Target, an ATPase with chaperone activity from Betaproteobacteria: MSHDEDLHRDSQVMVPPSFVALYLRPGSSKPTDTRAHIAQRHELCEDMAQMLSEQAATQRAVLSVTEHDVLLRVGRGLLASINVFSPAEARWVLRRLAELLDWPPLPDEALAEEGGAPPA

Starting nanobody, numbered sequentially along its chain: QVQLVETGGGLVQTGGSLRLSCKASGRLFNVLALGWFRQAPGKERDFVAKIMRRSGYKTYADSVKGRFTISRDNASNMVYLLMNNLKPEDTAVYYCAAYSFDLFDYFELESEDYWGQGTQVTVSS

Every structure and outcome here was computed, and none was measured.

## Step 1: R54->T, Y57->F

The CDR2 mutations R54->T and Y57->F decreased predicted affinity relative to the starting baseline. Binder R54 had formed a salt bridge with target E54, and binder Y57 had rested against target Q12, A39, Q40 and E43. The variant could not be placed reliably, leaving the cause uncertain.

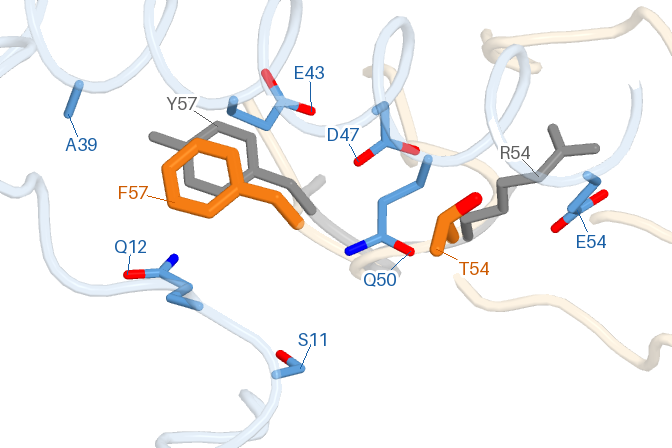
R54->T and Y57->F, with old side chains gray, new ones orange, and target residues, including E43, D47 and E54, blue. In every panel, a dashed line is a polar contact in that particular model; some don't hold up in repeat predictions, and the text doesn't count them.

## Step 2: K50->N, K58->Q

Together, K50->N and K58->Q in CDR2 were predicted to destabilize the complex. Binder K50 had lacked a steady partner, and K58 had hydrogen-bonded to target Q12 through its backbone. No dependable pose emerged, though removing positive charge may have been unfavorable near an acidic target helix.

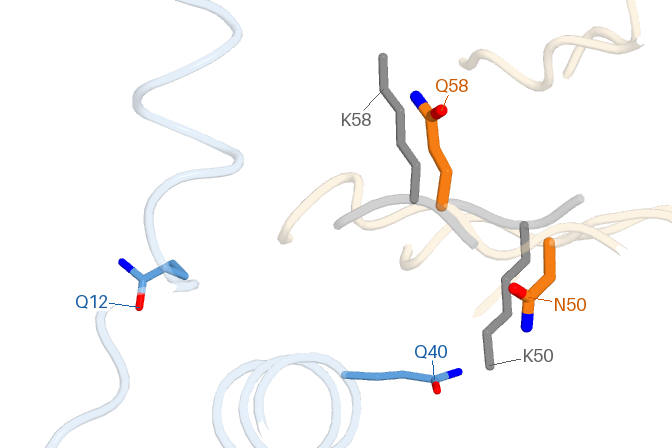
K50->N and K58->Q with target Q12 and Q40.

## Step 3: S55->E, F101->Y

A predicted loss followed S55->E in CDR2 and F101->Y in CDR3. The serine had hydrogen-bonded to target E43 and D47, and the phenylalanine had lain against target M48 and V84. Charge repulsion or a hydroxyl in a nonpolar patch could be responsible, but the new pose was too uncertain to tell.

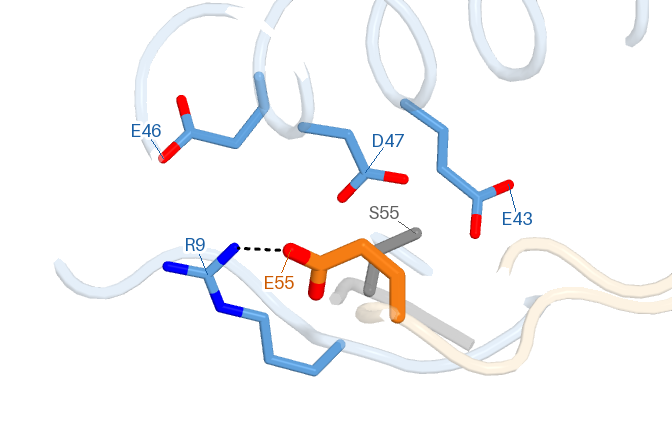
S55->E with target E43, E46 and D47.

## Step 4: Y57->E, L103->R, F107->L

Predicted affinity decreased with Y57->E in CDR2 plus L103->R and F107->L in CDR3. The variant had no reliable pose. In the baseline's geometry, the glutamate would approach target E43, the arginine would meet hydrophobic target V74, and a ring would be lost beside target L63 and R73, all plausible costs.

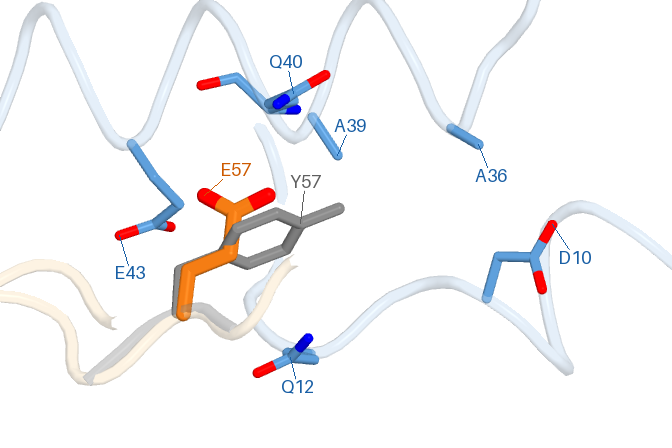
Y57->E laid onto the baseline pose, with target Q12, Q40 and E43.

## Step 5: D102->L, L103->I, F104->N

The CDR3 mutations D102->L, L103->I and F104->N gave a large predicted gain and became the baseline. Binder I103 took over the site that F104 had filled among target L52, Q55, A56 and V74, and its backbone hydrogen-bonded to target Q55 and Q59. The backbone of binder N104 also bonded to Q59, while binder L102 only grazed Q55.

Nearby, binder F101 gained a backbone hydrogen bond to target Q55, and binder F107 and L109 reached target V70 and M48, respectively. The loop seemed to have settled so as to combine hydrophobic packing with backbone bonding, although no single mutation could be credited.

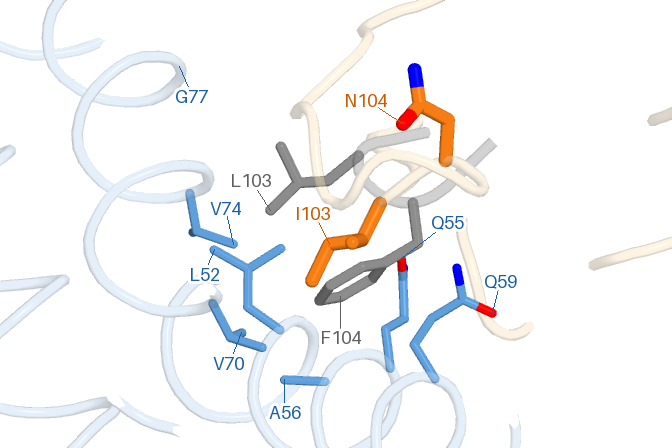
L103->I and F104->N with target L52, Q55, A56, Q59 and V74.

## Step 6: M52->L

M52->L in CDR2 was predicted to stabilize the complex and was carried forward. Leucine kept methionine's contacts with target L44 and D47 and added target E43. Its branched, less flexible side chain may have fitted this helix face more snugly.

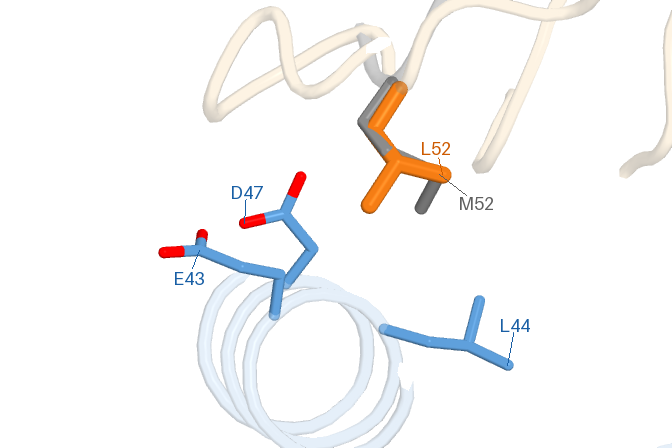
M52->L with target E43, L44 and D47.

## Step 7: Y57->R

Y57->R in CDR2 left predicted affinity about the same, and the baseline stood. Arginine lay against target Q40 and E43 as tyrosine had, adding a salt bridge to E43. The cost of pulling both charges from water may have offset that attraction.

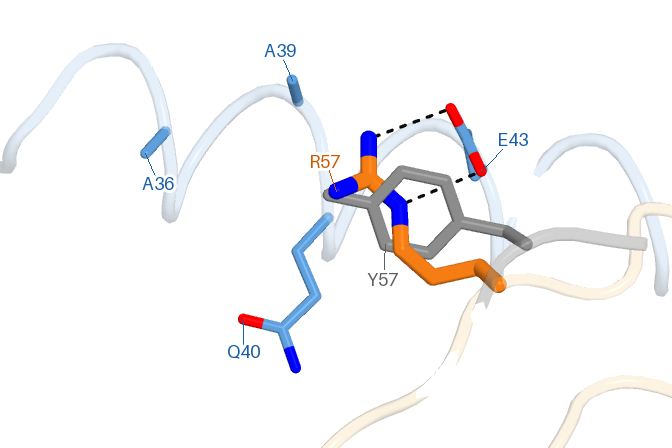
Y57->R with target Q40 and E43.

## Step 8: V31->L, S55->R, T59->N

Combining V31->L in CDR1 with S55->R and T59->N in CDR2 brought a predicted loss. Binder residue 31 still only brushed target M51. Binder R55 formed a salt bridge with target E43, and N59 hydrogen-bonded to target Q40. These apparently failed to make up for the serine's lost hydrogen bonding to target D47 and binder L32's lost contact with M51.

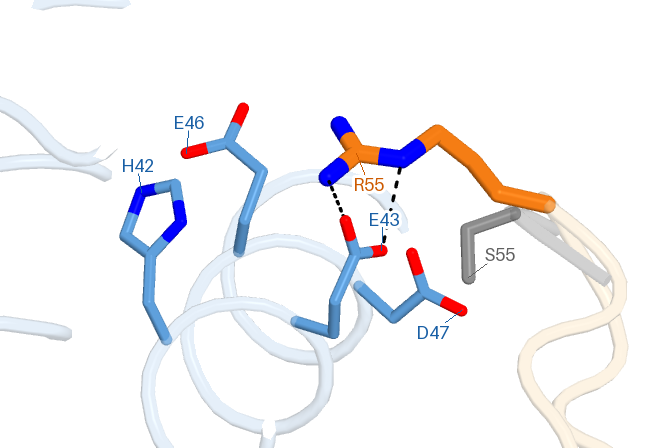
S55->R with target E43, E46 and D47.

## Step 9: N30->S, F107->Y

With N30->S in CDR1 and F107->Y in CDR3, predicted affinity increased, and both entered the baseline. Binder residue 30 gave up its hydrogen bond to target Q55. The tyrosine kept most of phenylalanine's packing and added hydrogen bonds to the backbone of target Q59 and R60. A hydroxyl suits a loop's exposed backbone, but neither mutation was tested alone.

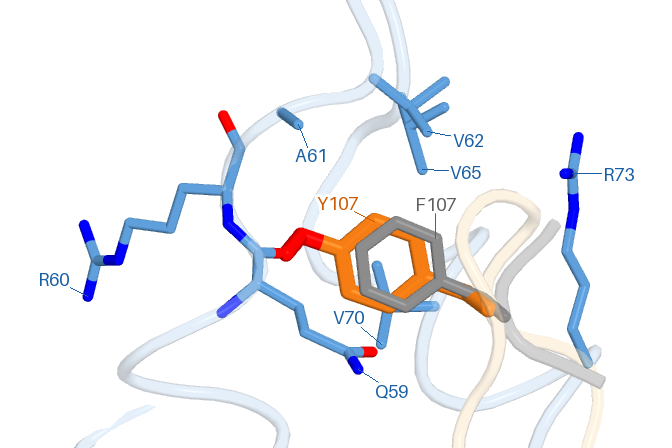
F107->Y with target Q59, R60, V65, V70 and R73.

## Step 10: Y107->G

Y107->G in CDR3 made little predicted difference and was not kept. Glycine lost the tyrosine's hydrogen bonds and packing, merely skimming target L63, R73 and V74. The contacts did not explain this tolerance, which cautioned against crediting step 9 to tyrosine alone.

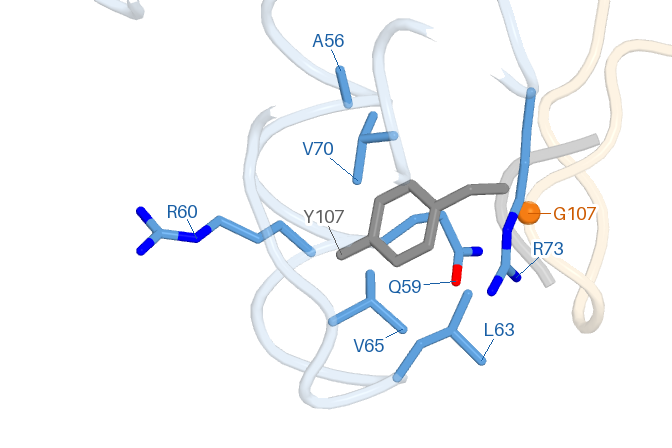
Y107->G with target Q59, R60, L63 and R73.

## Step 11: R54->L

Predicted affinity held steady after R54->L in CDR2, so arginine stayed. Packing shifted from target D47 and Q50 to Q50 and M51, apparently an even trade. In this baseline, the arginine no longer had a salt bridge to lose.

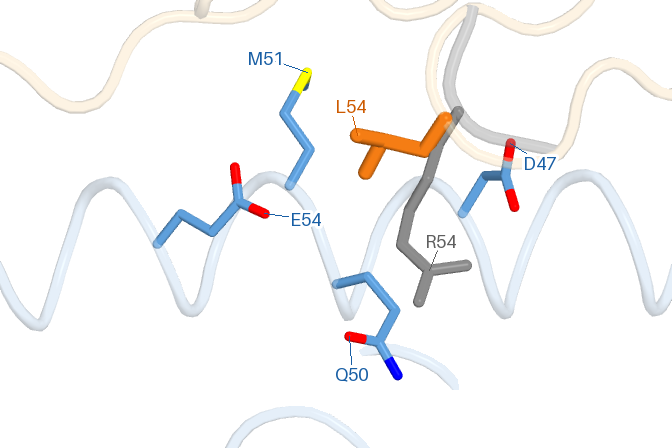
R54->L with target D47, Q50, M51 and E54.

## Step 12: L32->R, S55->N, L102->S

L32->R, S55->N and L102->S, one in each CDR, were predicted to destabilize the complex greatly. Binder L32 had nestled among target L44, D47, M48 and M51, whereas arginine reached only M51. Binder N55 hydrogen-bonded to target E43 instead of D47, and S102 remained marginal.

Binder F29 and F101 also lost contacts with target Q55, as did I103 with target V74. A charge in the largely hydrophobic patch was a likely cause, though it was not isolated.

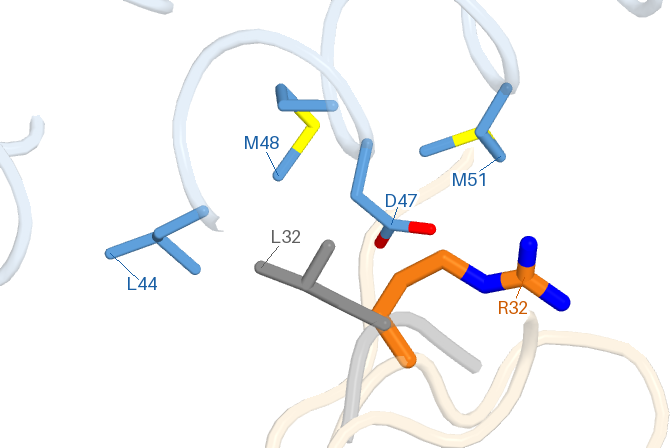
L32->R with target L44, D47, M48 and M51.

## Step 13: Y106->S, E108->D

The CDR3 pair Y106->S and E108->D was predicted to be roughly neutral and was set aside. Binder residue 106 kept its backbone hydrogen bond to target R73, while residue 108 went from no steady contact to a faint one with R73.

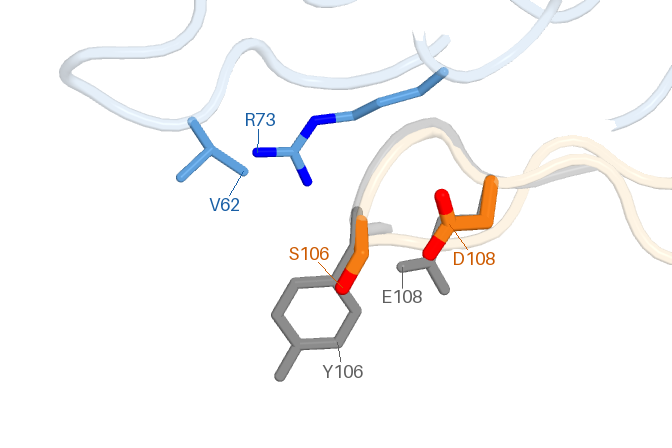
Y106->S and E108->D with target V62 and R73.

## Step 14: E110->V

E110->V in CDR3 produced no clear predicted gain or loss, leaving the baseline in place. Neither side chain engaged the target steadily, which probably explained why the charge mattered little.

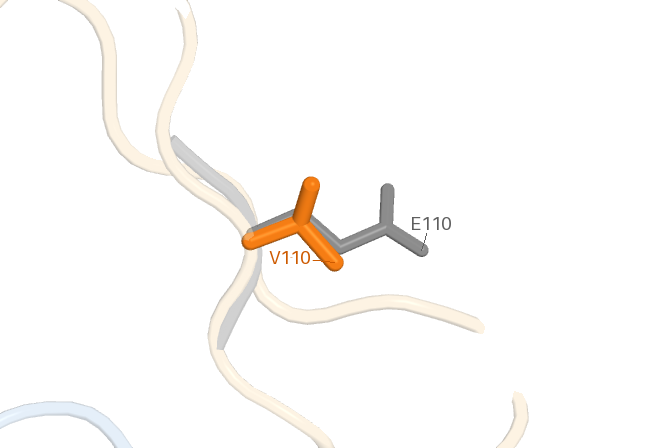
E110->V, with no target residue near enough to draw.

## Step 15: E108->D

On its own, E108->D left predicted affinity essentially unchanged and was not adopted. Unlike glutamate, the aspartate formed a salt bridge with target R73. As in step 7, a new charge pair brought no evident benefit.

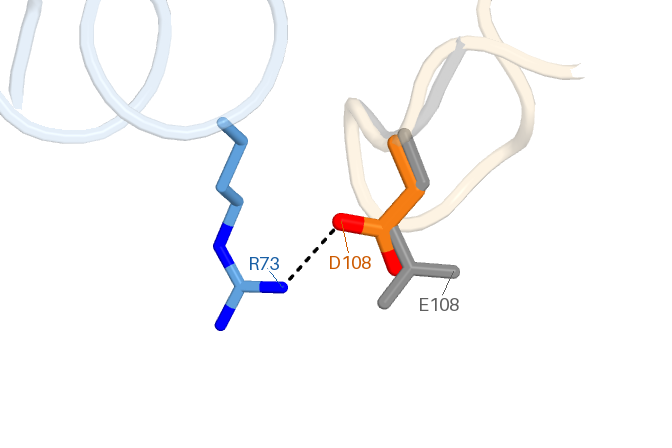
E108->D with target R73.

## Step 16: S55->I

S55->I in CDR2 decreased predicted affinity. Isoleucine leaned on target E43 and lost serine's hydrogen bonding to target D47, while binder L32 and R54 parted from target M51 and Q50, respectively. This single mutation suggested that a small hydrogen-bond donor helped seat the loop, consistent with the earlier variants at this position.

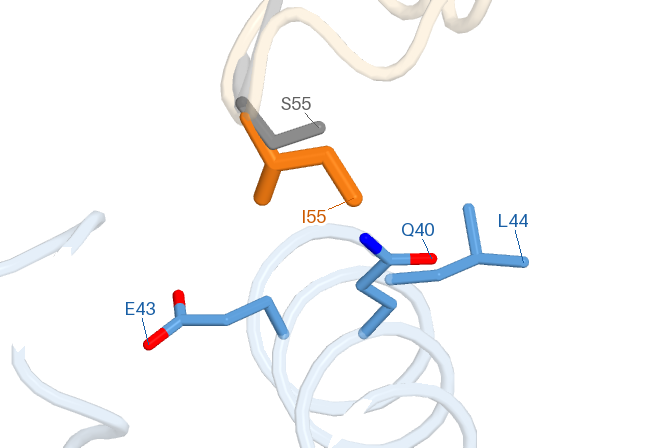
S55->I, with the old binder laid onto the new pose beside target Q40, E43 and L44.

## Step 17: Y57->S, Y107->G

Y57->S in CDR2 with Y107->G in CDR3 had little effect on predicted affinity, and both tyrosines were retained. The serine lost target Q40 but hydrogen-bonded to target E43, glycine again shed the ring's contacts, and binder F101 gained packing against target M51. Whether the new contacts compensated was unclear.

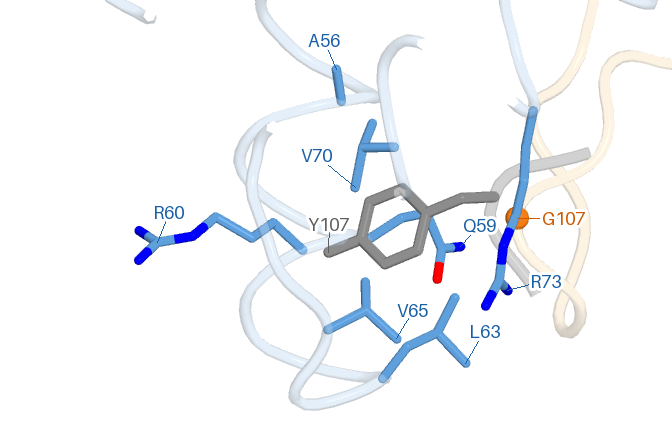
Y107->G with target Q59, V65, V70 and R73.

## Step 18: Y106->S

Y106->S alone was predicted neither to stabilize nor to destabilize the complex appreciably, and was not kept. The hydrogen bond to target R73 persisted, presumably because it used the binder's backbone and needed no ring.

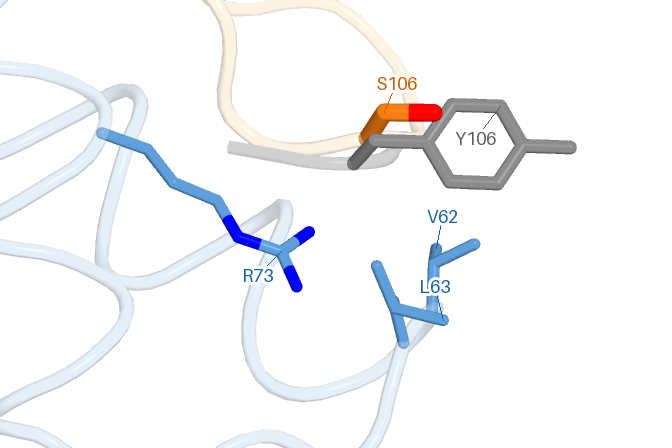
Y106->S with target V62, L63 and R73.

## What the predictions favor

The best design was the baseline from step 9, a large predicted gain over the start. It carried N30->S, M52->L, D102->L, L103->I, F104->N and F107->Y.

Final sequence: QVQLVETGGGLVQTGGSLRLSCKASGRLFSVLALGWFRQAPGKERDFVAKILRRSGYKTYADSVKGRFTISRDNASNMVYLLMNNLKPEDTAVYYCAAYSFLINDYYELESEDYWGQGTQVTVSS

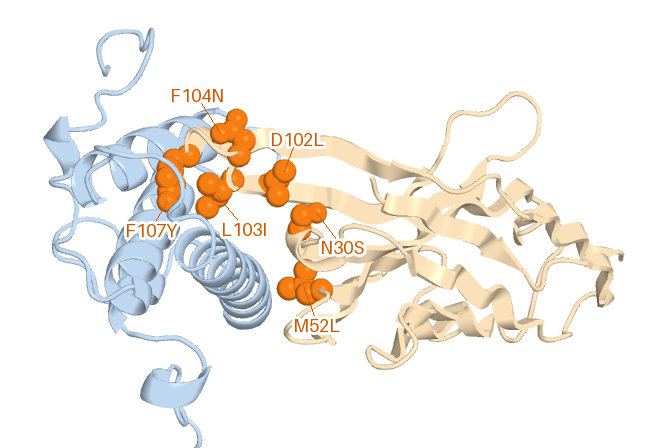
The final complex, with the target pale blue, the binder pale orange and side chains changed from the start as orange spheres.

The predictions favored hydrophobic binder residues against the target's helices: L32 on target L44, M48 and M51, leucine at 52 beside target L44, F101 on target M48 and V84, and I103 among target L52, A56 and V74. They also favored a small donor, S55, at target D47, and a CDR3 whose backbone could bond to target Q55 and Q59, as it did with L102, I103 and N104 together.

Binder positions 54, 57, 106, 107, 108 and 110 tolerated the substitutions tried on later baselines, and extra salt bridges brought no predicted gain. The changes to avoid were larger side chains at binder position 55 and, on the evidence of combined mutations only, arginine at 32 or 103.